Variants of an antibody Fv against ThiS

The target is sulfur carrier protein ThiS from a Bdellovibrionales bacterium: MRVVVNGEPREAPPHVSLLDLLRTLDMEKPYIAVCVNMSCVPKFQFESFELQENDEIEILVPYQGG

The starting Fv, numbered sequentially along each chain, is: VH: QVQLVQSGAEVKKPGSSVKVSCKASGGSISDGFLSWVRQAPGQGLEWMGWILPAYGIVNYAQKFQGRVIITADESSNTAYMELNSLKSEDTAVYYCAKERVRVGDEDRLATALYLDIWGQGTMVTVSS VL: DIVLTQTPLSLPVSLGDQASISCRSSQSLLSSNGNTYFHWYLQKPGQSPKLLIYKVSNRFSGVPDRFSGSGSGTDFTLKISRVEAEDLGVYFCSQALTLKSQTFGAGTKLELK

Backbone model:
């Protein structure tokens, strides 16, 4: 199925969890925020969150400068 | 109702820095996204970035990357925007603004990134 | 960056006139999820901006029903059915296609003839 991650189209397994997508991207890291369709998902829901076709996923990481 | 009150006007020399404060009342500074937007005299609005304080995450517009620092202090319920290496082109009114928090089903933070709560603005004048 | 082009830049009116303001995006604002995060603001002289319309067509709380928004993709319109004195000021469109990039149009000044 097709999803969009940080503005880039990507193929993902049907019914993949948000946690499994993050693992595939090597983005299962502390101190991230993830929003799906402009709704930010708390970390304890990542494993149970089932992604859908054309979901818009924004992975937000801490600023590393400053 | 959440209200945002900003620090007073400032006059700065080129090459210096400014730090504008934005204190929340009637709600927490850490609830949702808080954005900074500026407006040069007679000009339009320019988004500078946002902070998501509950996650410790900031995001800056590319134009300001490397010159702007956005922070929040939960103990004082105050956000800050610091702009470094000031130029005359940085003369503007600086606003903090946020979306009123809406918690969707299953405790998810819903956002449309519209700005319905605005501070009163802080005039920063950069002149020699 | 996504550029929003507003027309006209200045719109002289008489009170009671219908007014129409256009905003065109340099690329489609339709998200993959079917939503469009496009908003309208009014800034009255000496004041902070105020939200009028969110997500293309939804009037924000307290906004009179003489204001309406429409459009899709790249072309959006704000209409005022009968201009009142309190409606004068500068109107800005904005977009938030992603959480990481937001832009505003240059503004349309609604002013008396």
């Amino acid at each position: 199925m097709r999803v969009v991650v940080n503005g880039e189209p990507r193929e993902a397994p049907p019914h993949v969890s948000l946690l499994d997508l993050l693992r595939t991207l090597d983005m299962e890291k502390p101190y991230i925020a993830v929003c799906v369709n402009m709704s930010c998902v708390p970390k304890f829901q990542f494993e149970s969150f089932e992604l859908q076709e054309n979901d818009e996923i924004e992975i937000l990481v801490p600023y590393q400068g400053g | 109702q959440v209200q945002l009150v900003q620090s007073g006007a400032e006059v700065k020399k080129p090459g210096s820095s400014v730090k504008v404060s934005c204190k929340a009342s009637g709600g927490s500074i850490s609830d949702g996204f808080l954005s900074w937007v500026r407006q040069a005299p007679g000009q339009g609005l320019e988004w500078m970035g946002w902070i998501l304080p509950a996650y410790g995450i900031v995001n800056y517009a590319q134009k300001f990357q490397g010159r702007v620092i956005i922070t929040a202090d939960e103990s004082s319920n105050t956000a800050y925007m610091e702009l470094n290496s000031l130029k005359s082109e940085d003369t503007a009114v600086y606003y903090c603004a946020k979306e009123r928090v809406r918690v969707g089903d299953e405790d998810r933070l819903a956002t449309a990134l519209y700005l319905d709560i605005w501070g009163q603005g802080t005039m920063v004048t950069v002149s020699s | 960056d996504i550029v929003l082009t507003q027309t006209p830049l200045s719109l002289p009116v008489s009170l009671g006139d219908q007014a129409s303001i256009s905003c065109r995006s340099s690329q489609s604002l339709l998200s993959s999820n079917g939503n469009t995060y496009f908003h309208w603001y009014l800034q009255k002289p000496g004041q902070s901006p105020k939200l009028l319309i969110y997500k293309v067509s939804n009037r924000f709380s307290g906004v009179p029903d003489r204001f309406s928004g429409s459009g899709s993709g790249t072309d959006f319109t704000l209409k005022i059915s009968r201009v009142e004195a309190e409606d004068l000021g500068v109107y800005f469109c904005s977009q938030a296609l992603t959480l990481k990039s937001q832009t505003f149009g240059a503004g349309t000044k609604l002013e008396l003839k």

All structures and binding outcomes here are computed; none is measured.

Variant 1. The swaps are heavy Asp107Asn/Leu113Glu and light Ser31Tyr/Lys100Leu. Of the old residues, only light Lys100 makes substantial contact, against target Leu60. Given these swaps, the Fv is predicted to bind far worse. No reliable pose emerges to explain why, and the starting design remains the current lead.

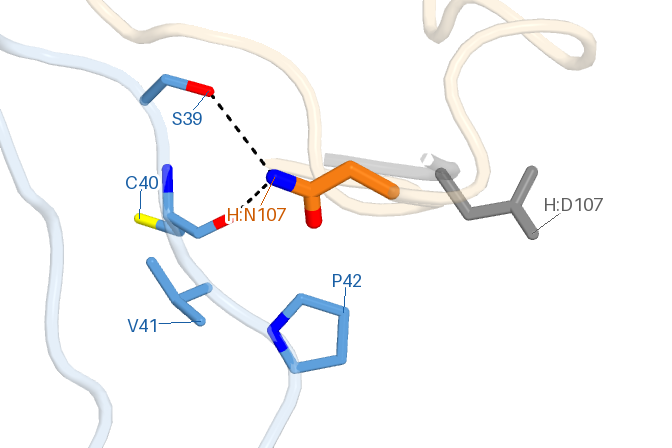
Heavy Asp107Asn, old side chain gray and new orange, with target Ser39, Cys40, Val41 and Pro42 in blue. Dashes in these pictures mark polar contacts in a single prediction; some don't hold up in repeat predictions, and the text doesn't count them.

Variant 2. Heavy Leu109Tyr joins light Ala96Ser/Lys100Arg. Heavy Leu109 contacts target Cys40, light Ala96 grazes target Met38, and light Lys100 meets target Leu60. Predicted affinity increases, making this the current lead. Heavy Tyr109 rests on target Pro42 and hydrogen-bonds to Gln45, while heavy Ala110 takes over the backbone bond to target Cys40. Light Arg100 forms a salt bridge with target Glu58. Either new side-chain pairing could explain the gain.

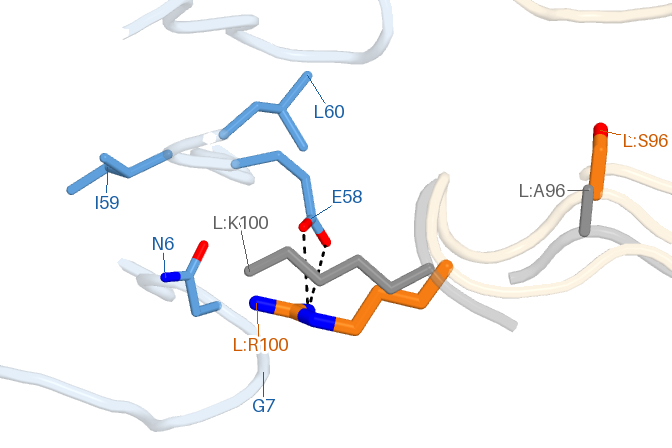
Light Ala96Ser/Lys100Arg with target Glu58, Ile59 and Leu60.

Variant 3. Heavy Phe33Ile/Ala112Met replaces a ring lying against target Cys35, Cys40 and Leu60 and an alanine backbone-bonded to target Met38. The modelled complex is far less tight than the current lead's. Heavy Ile33 makes no lasting contact and Met112 loses the backbone bond. Isoleucine may be too short to cover this hydrophobic patch.

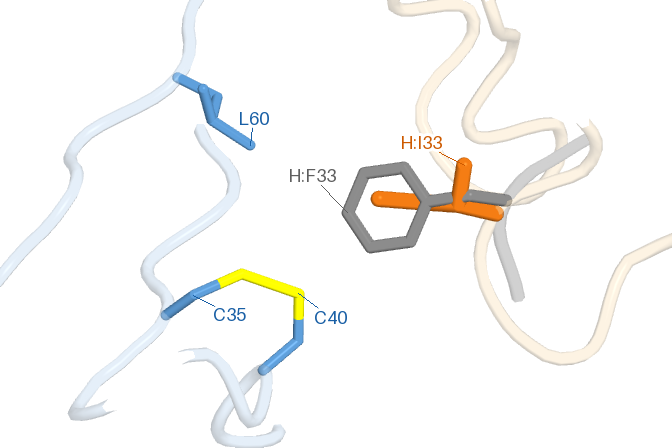
Heavy Phe33Ile with target Cys35, Cys40 and Leu60.

Variant 4. Heavy Asn59Tyr and light Thr98Tyr replace residues without stable target contacts. All told, the variant is predicted to bind far more weakly. Light Tyr98 reaches target Gly7, but heavy Ala110 and Ala112 lose their backbone bonds to the target, suggesting that the added bulk shifts the fit.

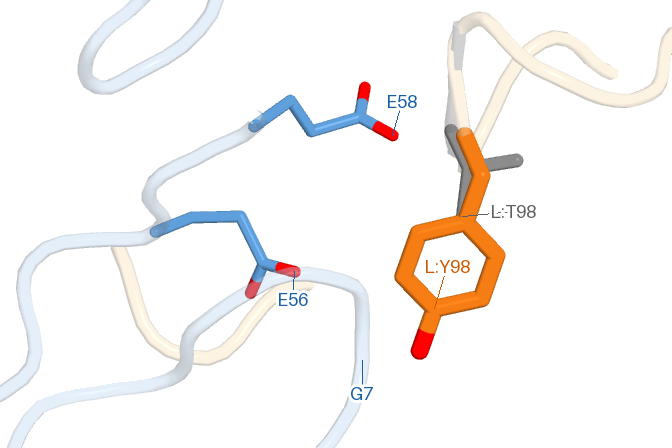
Light Thr98Tyr with target Gly7, Glu56 and Glu58.

Variant 5. Heavy Ala112Asp accompanies light Ser32Gly/Ser96Gly. Heavy Ala112 bonds to target Met38, which light Ser96 brushes; light Ser32 hydrogen-bonds to target Asn54 and Glu56. So changed, the Fv is expected to bind worse. Light Gly32 bonds only to target Glu56, and heavy Asp112 disengages. The missing hydroxyl, or a charge near methionine, may be responsible.

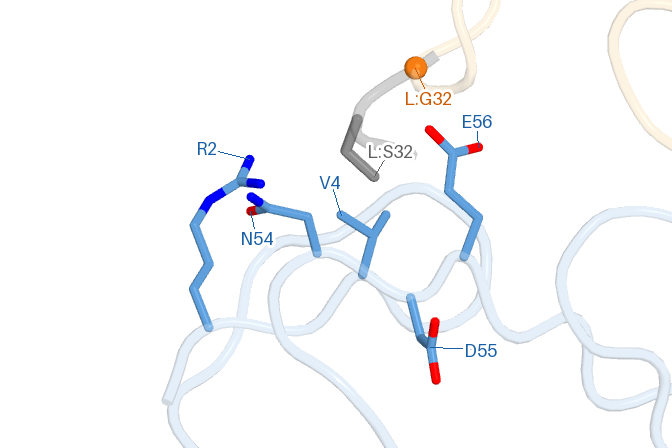
Light Ser32Gly with target Asn54 and Glu56.

Variant 6. Heavy Asp107Ile/Ala110Tyr replaces an aspartate without stable contact and an alanine backbone-bonded to target Cys40. Computed affinity increases, and this becomes the current lead. Heavy Ile107 meets target Phe44, while heavy Tyr110 keeps the backbone bond and also lies against target Cys40. Both plausibly bury more nonpolar surface.

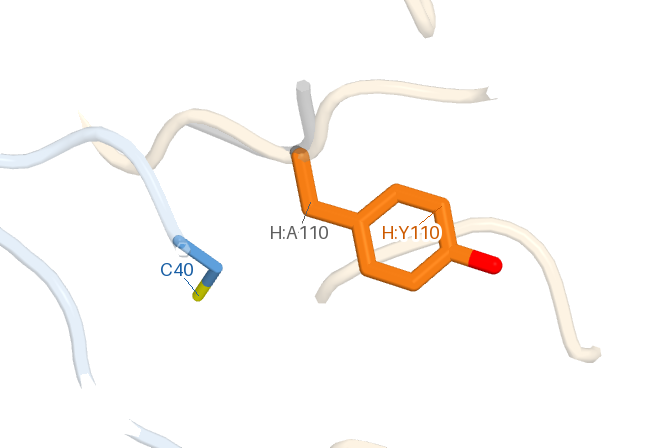
Heavy Ala110Tyr with target Cys40.

Variant 7. The swaps are heavy Ile107Phe and light Ser31Asp/Ser96His/Leu99Phe. Heavy Ile107 touches target Phe44, light Ser31 bonds to target Glu56, and light Leu99 covers target Cys35, Met38, Glu58 and Leu60. The predicted complex is less tight than the current lead's. Light Phe99 keeps those partners and His96 meets target Met38, but heavy Phe107 shifts to target Gln45. Light Asp31 sits near target Glu56, probably repelling it.

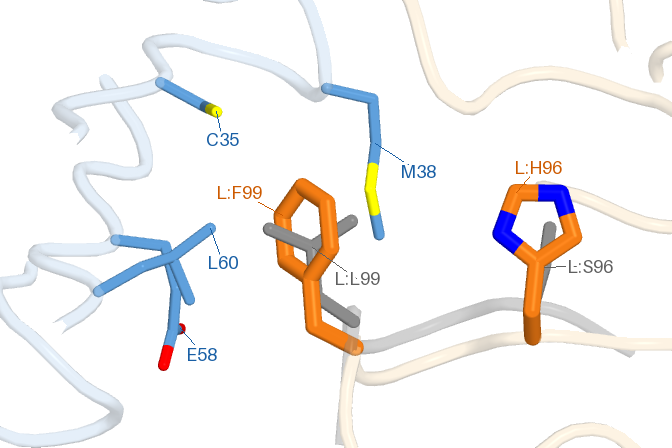
Light Ser96His/Leu99Phe with target Cys35, Met38, Glu58 and Leu60.

Variant 8. Heavy Phe33Leu/Leu52Arg and light Ser32Glu/Tyr37Trp alter residues touching target Cys40, Leu60, Asn54, Glu56, Met38 and, faintly, Ala33. Overall, the variant is expected to bind far more weakly. It cannot be placed reliably, so lost aromatic packing and repulsion between light Glu32 and target Glu56 are only possibilities.

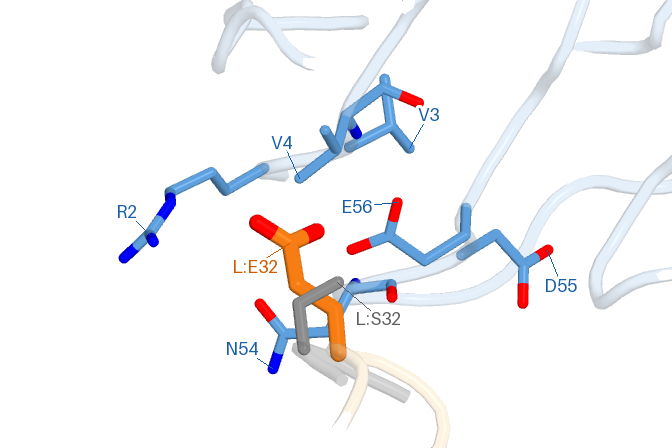
Light Ser32Glu, overlaid on the earlier design's pose, with target Asn54, Asp55 and Glu56.

Variant 9. Heavy Tyr55Phe joins light Tyr37Phe/Arg100Lys. The tyrosines contact target Ile32, Ala33 and Met38, and the arginine bonds to target Glu58 and Ile59. With these swaps, the Fv is predicted to bind far worse. No dependable pose results; the hydroxyls or arginine's multiple hydrogen-bond donors may matter.

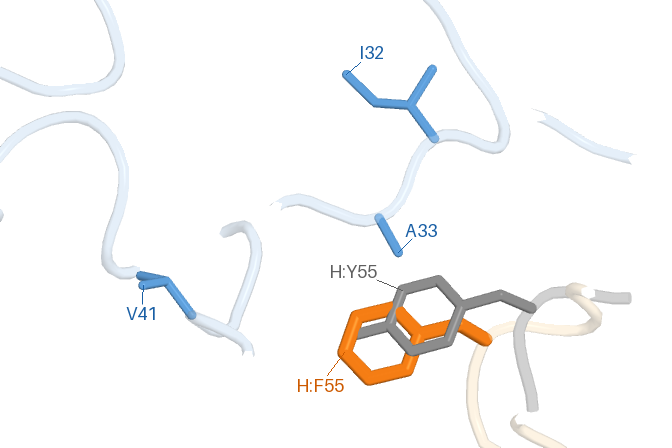
Heavy Tyr55Phe with target Ile32, Ala33 and Val41.

Variant 10. Heavy Ile107Asp/Tyr109Phe comes with light Asn35Lys. The old heavy residues engage target Phe44, Pro42 and Gln45; light Asn35 has no regular partner. Predicted affinity decreases sharply against the current lead. Heavy Phe109 retains target Pro42 but lacks the hydroxyl that bonded to Gln45, and heavy Asp107 loses contact. Both losses may contribute.

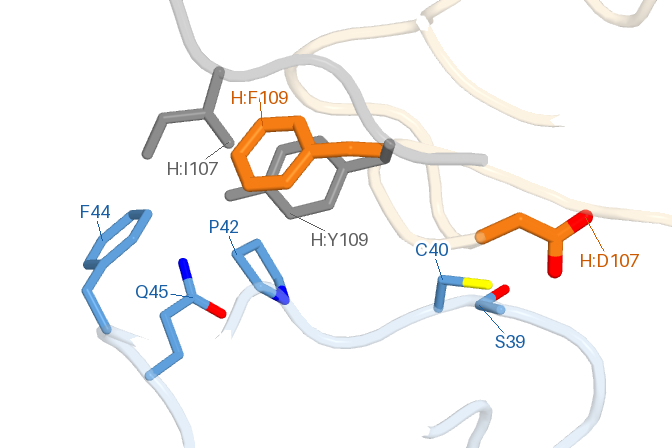
Heavy Ile107Asp/Tyr109Phe with target Pro42, Phe44 and Gln45.

Variant 11. Heavy Ile57Tyr/Thr111Tyr and light Ser32His/Leu97Met replace residues contacting target Leu60 through Pro62, Ser39, Asn54, Glu56 and, marginally, Met38. The modelled complex is far less tight than the current lead's. Its geometry is uncertain, though three new rings could crowd the interface.

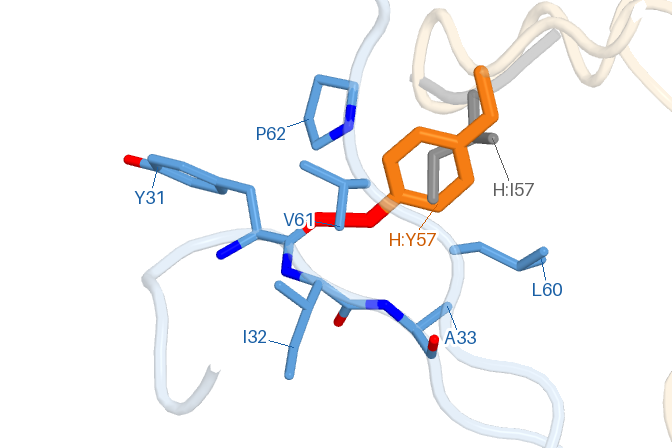
Heavy Ile57Tyr with target Leu60, Val61 and Pro62.

Variant 12. Light Leu99Ile/Ser101Lys changes the leucine over target Cys35, Met38, Glu58 and Leu60 and a serine without stable contact. All told, predicted binding is about the same, and the current lead stays. Light Ile99 keeps these partners, apparently an adequate hydrophobic substitute, and Lys101 finds none. Heavy Tyr109 loses its bond to target Gln45 without evident cost.

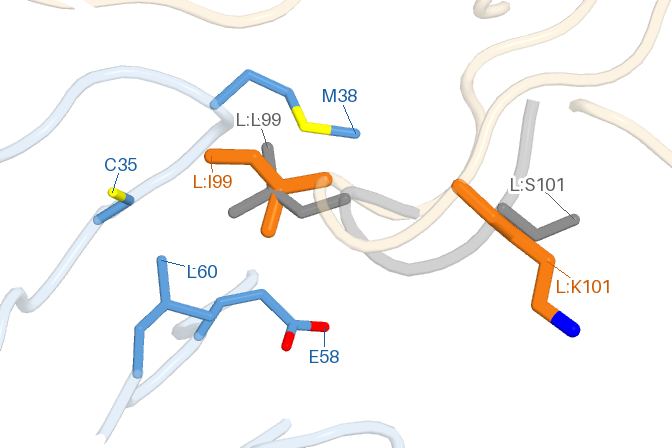
Light Leu99Ile/Ser101Lys with target Cys35, Met38, Glu58 and Leu60.

Variant 13. Heavy Ile107Tyr/Tyr110Gly and light Ser32Thr/Leu99Val alter contacts with target Phe44, Cys40, Asn54, Glu56 and the patch around Met38. Given these swaps, the Fv is expected to bind worse. The light replacements preserve most contacts, but heavy Tyr107 leaves target Phe44 and heavy Gly110 keeps only its backbone bond. Reduced heavy-chain packing is a plausible cause.

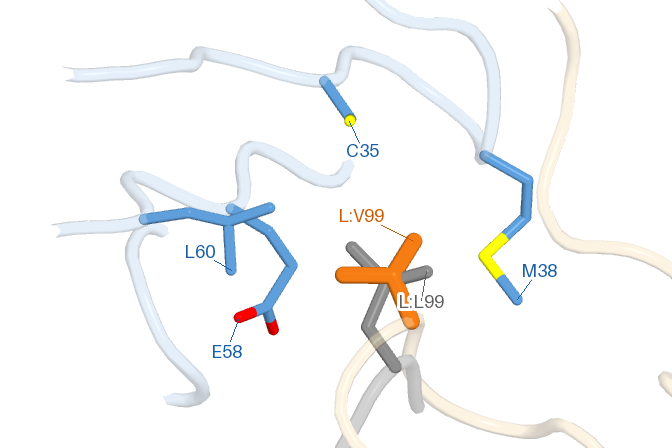
Light Leu99Val with target Cys35, Met38, Glu58 and Leu60.

Variant 14. Heavy Arg108Val joins light Leu99Ile/Ser101Lys/Gln102Arg. Only light Leu99 consistently touches the target, around Met38. Computed affinity increases, making this the current lead. Light Ile99 keeps the same partners, and light Arg100 adds packing against target Glu58. Comparison with variant 12 implicates heavy Val108 or light Arg102, perhaps indirectly, since neither makes lasting contact.

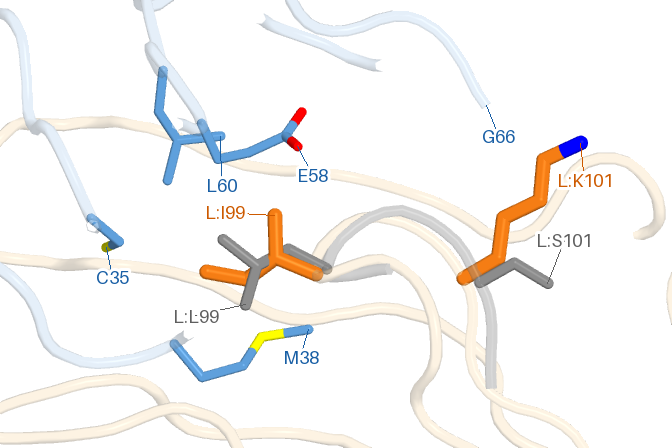
Light Leu99Ile/Ser101Lys with target Cys35, Met38, Glu58, Leu60 and Gly66.

Variant 15. Heavy Phe33Arg/Tyr55Met replaces one ring against target Cys40 and Leu60 and another against target Ile32 and Ala33. The predicted complex is far less tight than the current lead's and has no reliable pose. Flexible side chains, one charged, probably suit these nonpolar surfaces poorly.

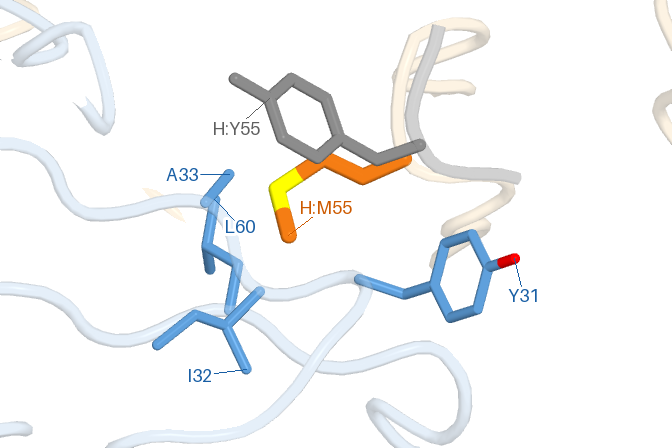
Heavy Tyr55Met, overlaid on the earlier design's pose, with target Ile32 and Ala33.

The best design is variant 14, which also carries the swaps of variants 2 and 6 and is predicted to bind far better than the start: VH: QVQLVQSGAEVKKPGSSVKVSCKASGGSISDGFLSWVRQAPGQGLEWMGWILPAYGIVNYAQKFQGRVIITADESSNTAYMELNSLKSEDTAVYYCAKERVRVGDEIVYYTALYLDIWGQGTMVTVSS VL: DIVLTQTPLSLPVSLGDQASISCRSSQSLLSSNGNTYFHWYLQKPGQSPKLLIYKVSNRFSGVPDRFSGSGSGTDFTLKISRVEAEDLGVYFCSQSLTIRKRTFGAGTKLELK

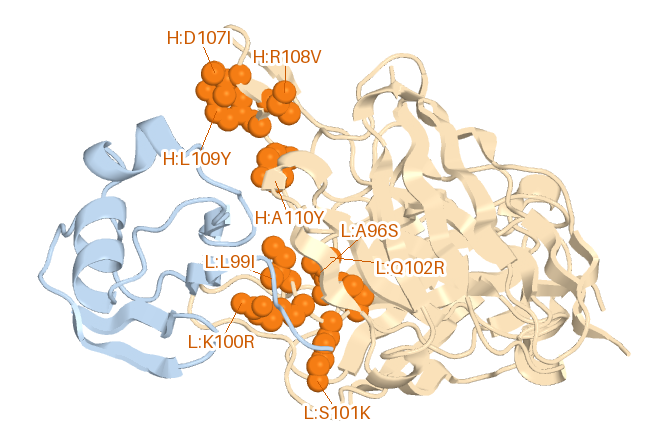
The final complex, target pale blue and Fv pale orange, with side chains changed from the start as orange spheres.

The predictions favor hydrophobic cover over target Cys35, Met38, Cys40 and Leu60, supplied by aromatic heavy Phe33, Trp50 and Tyr110, heavy Ile57, light Tyr37, and leucine or isoleucine at light 99. They also favor backbone bonds from heavy 110 and 112 to target Cys40 and Met38, heavy Ile107 against target Phe44, and tyrosines at heavy 55 and 109 against target Ala33 and Pro42. The target's acidic Glu56 and Glu58 suit a small hydrogen-bond donor at light 32 and arginine at light 100, respectively. The predictions disfavor removing the heavy Phe33 ring, enlarging heavy Ala112 and placing acids near target Glu56. Because the swaps come in groups, each single-position preference remains an inference.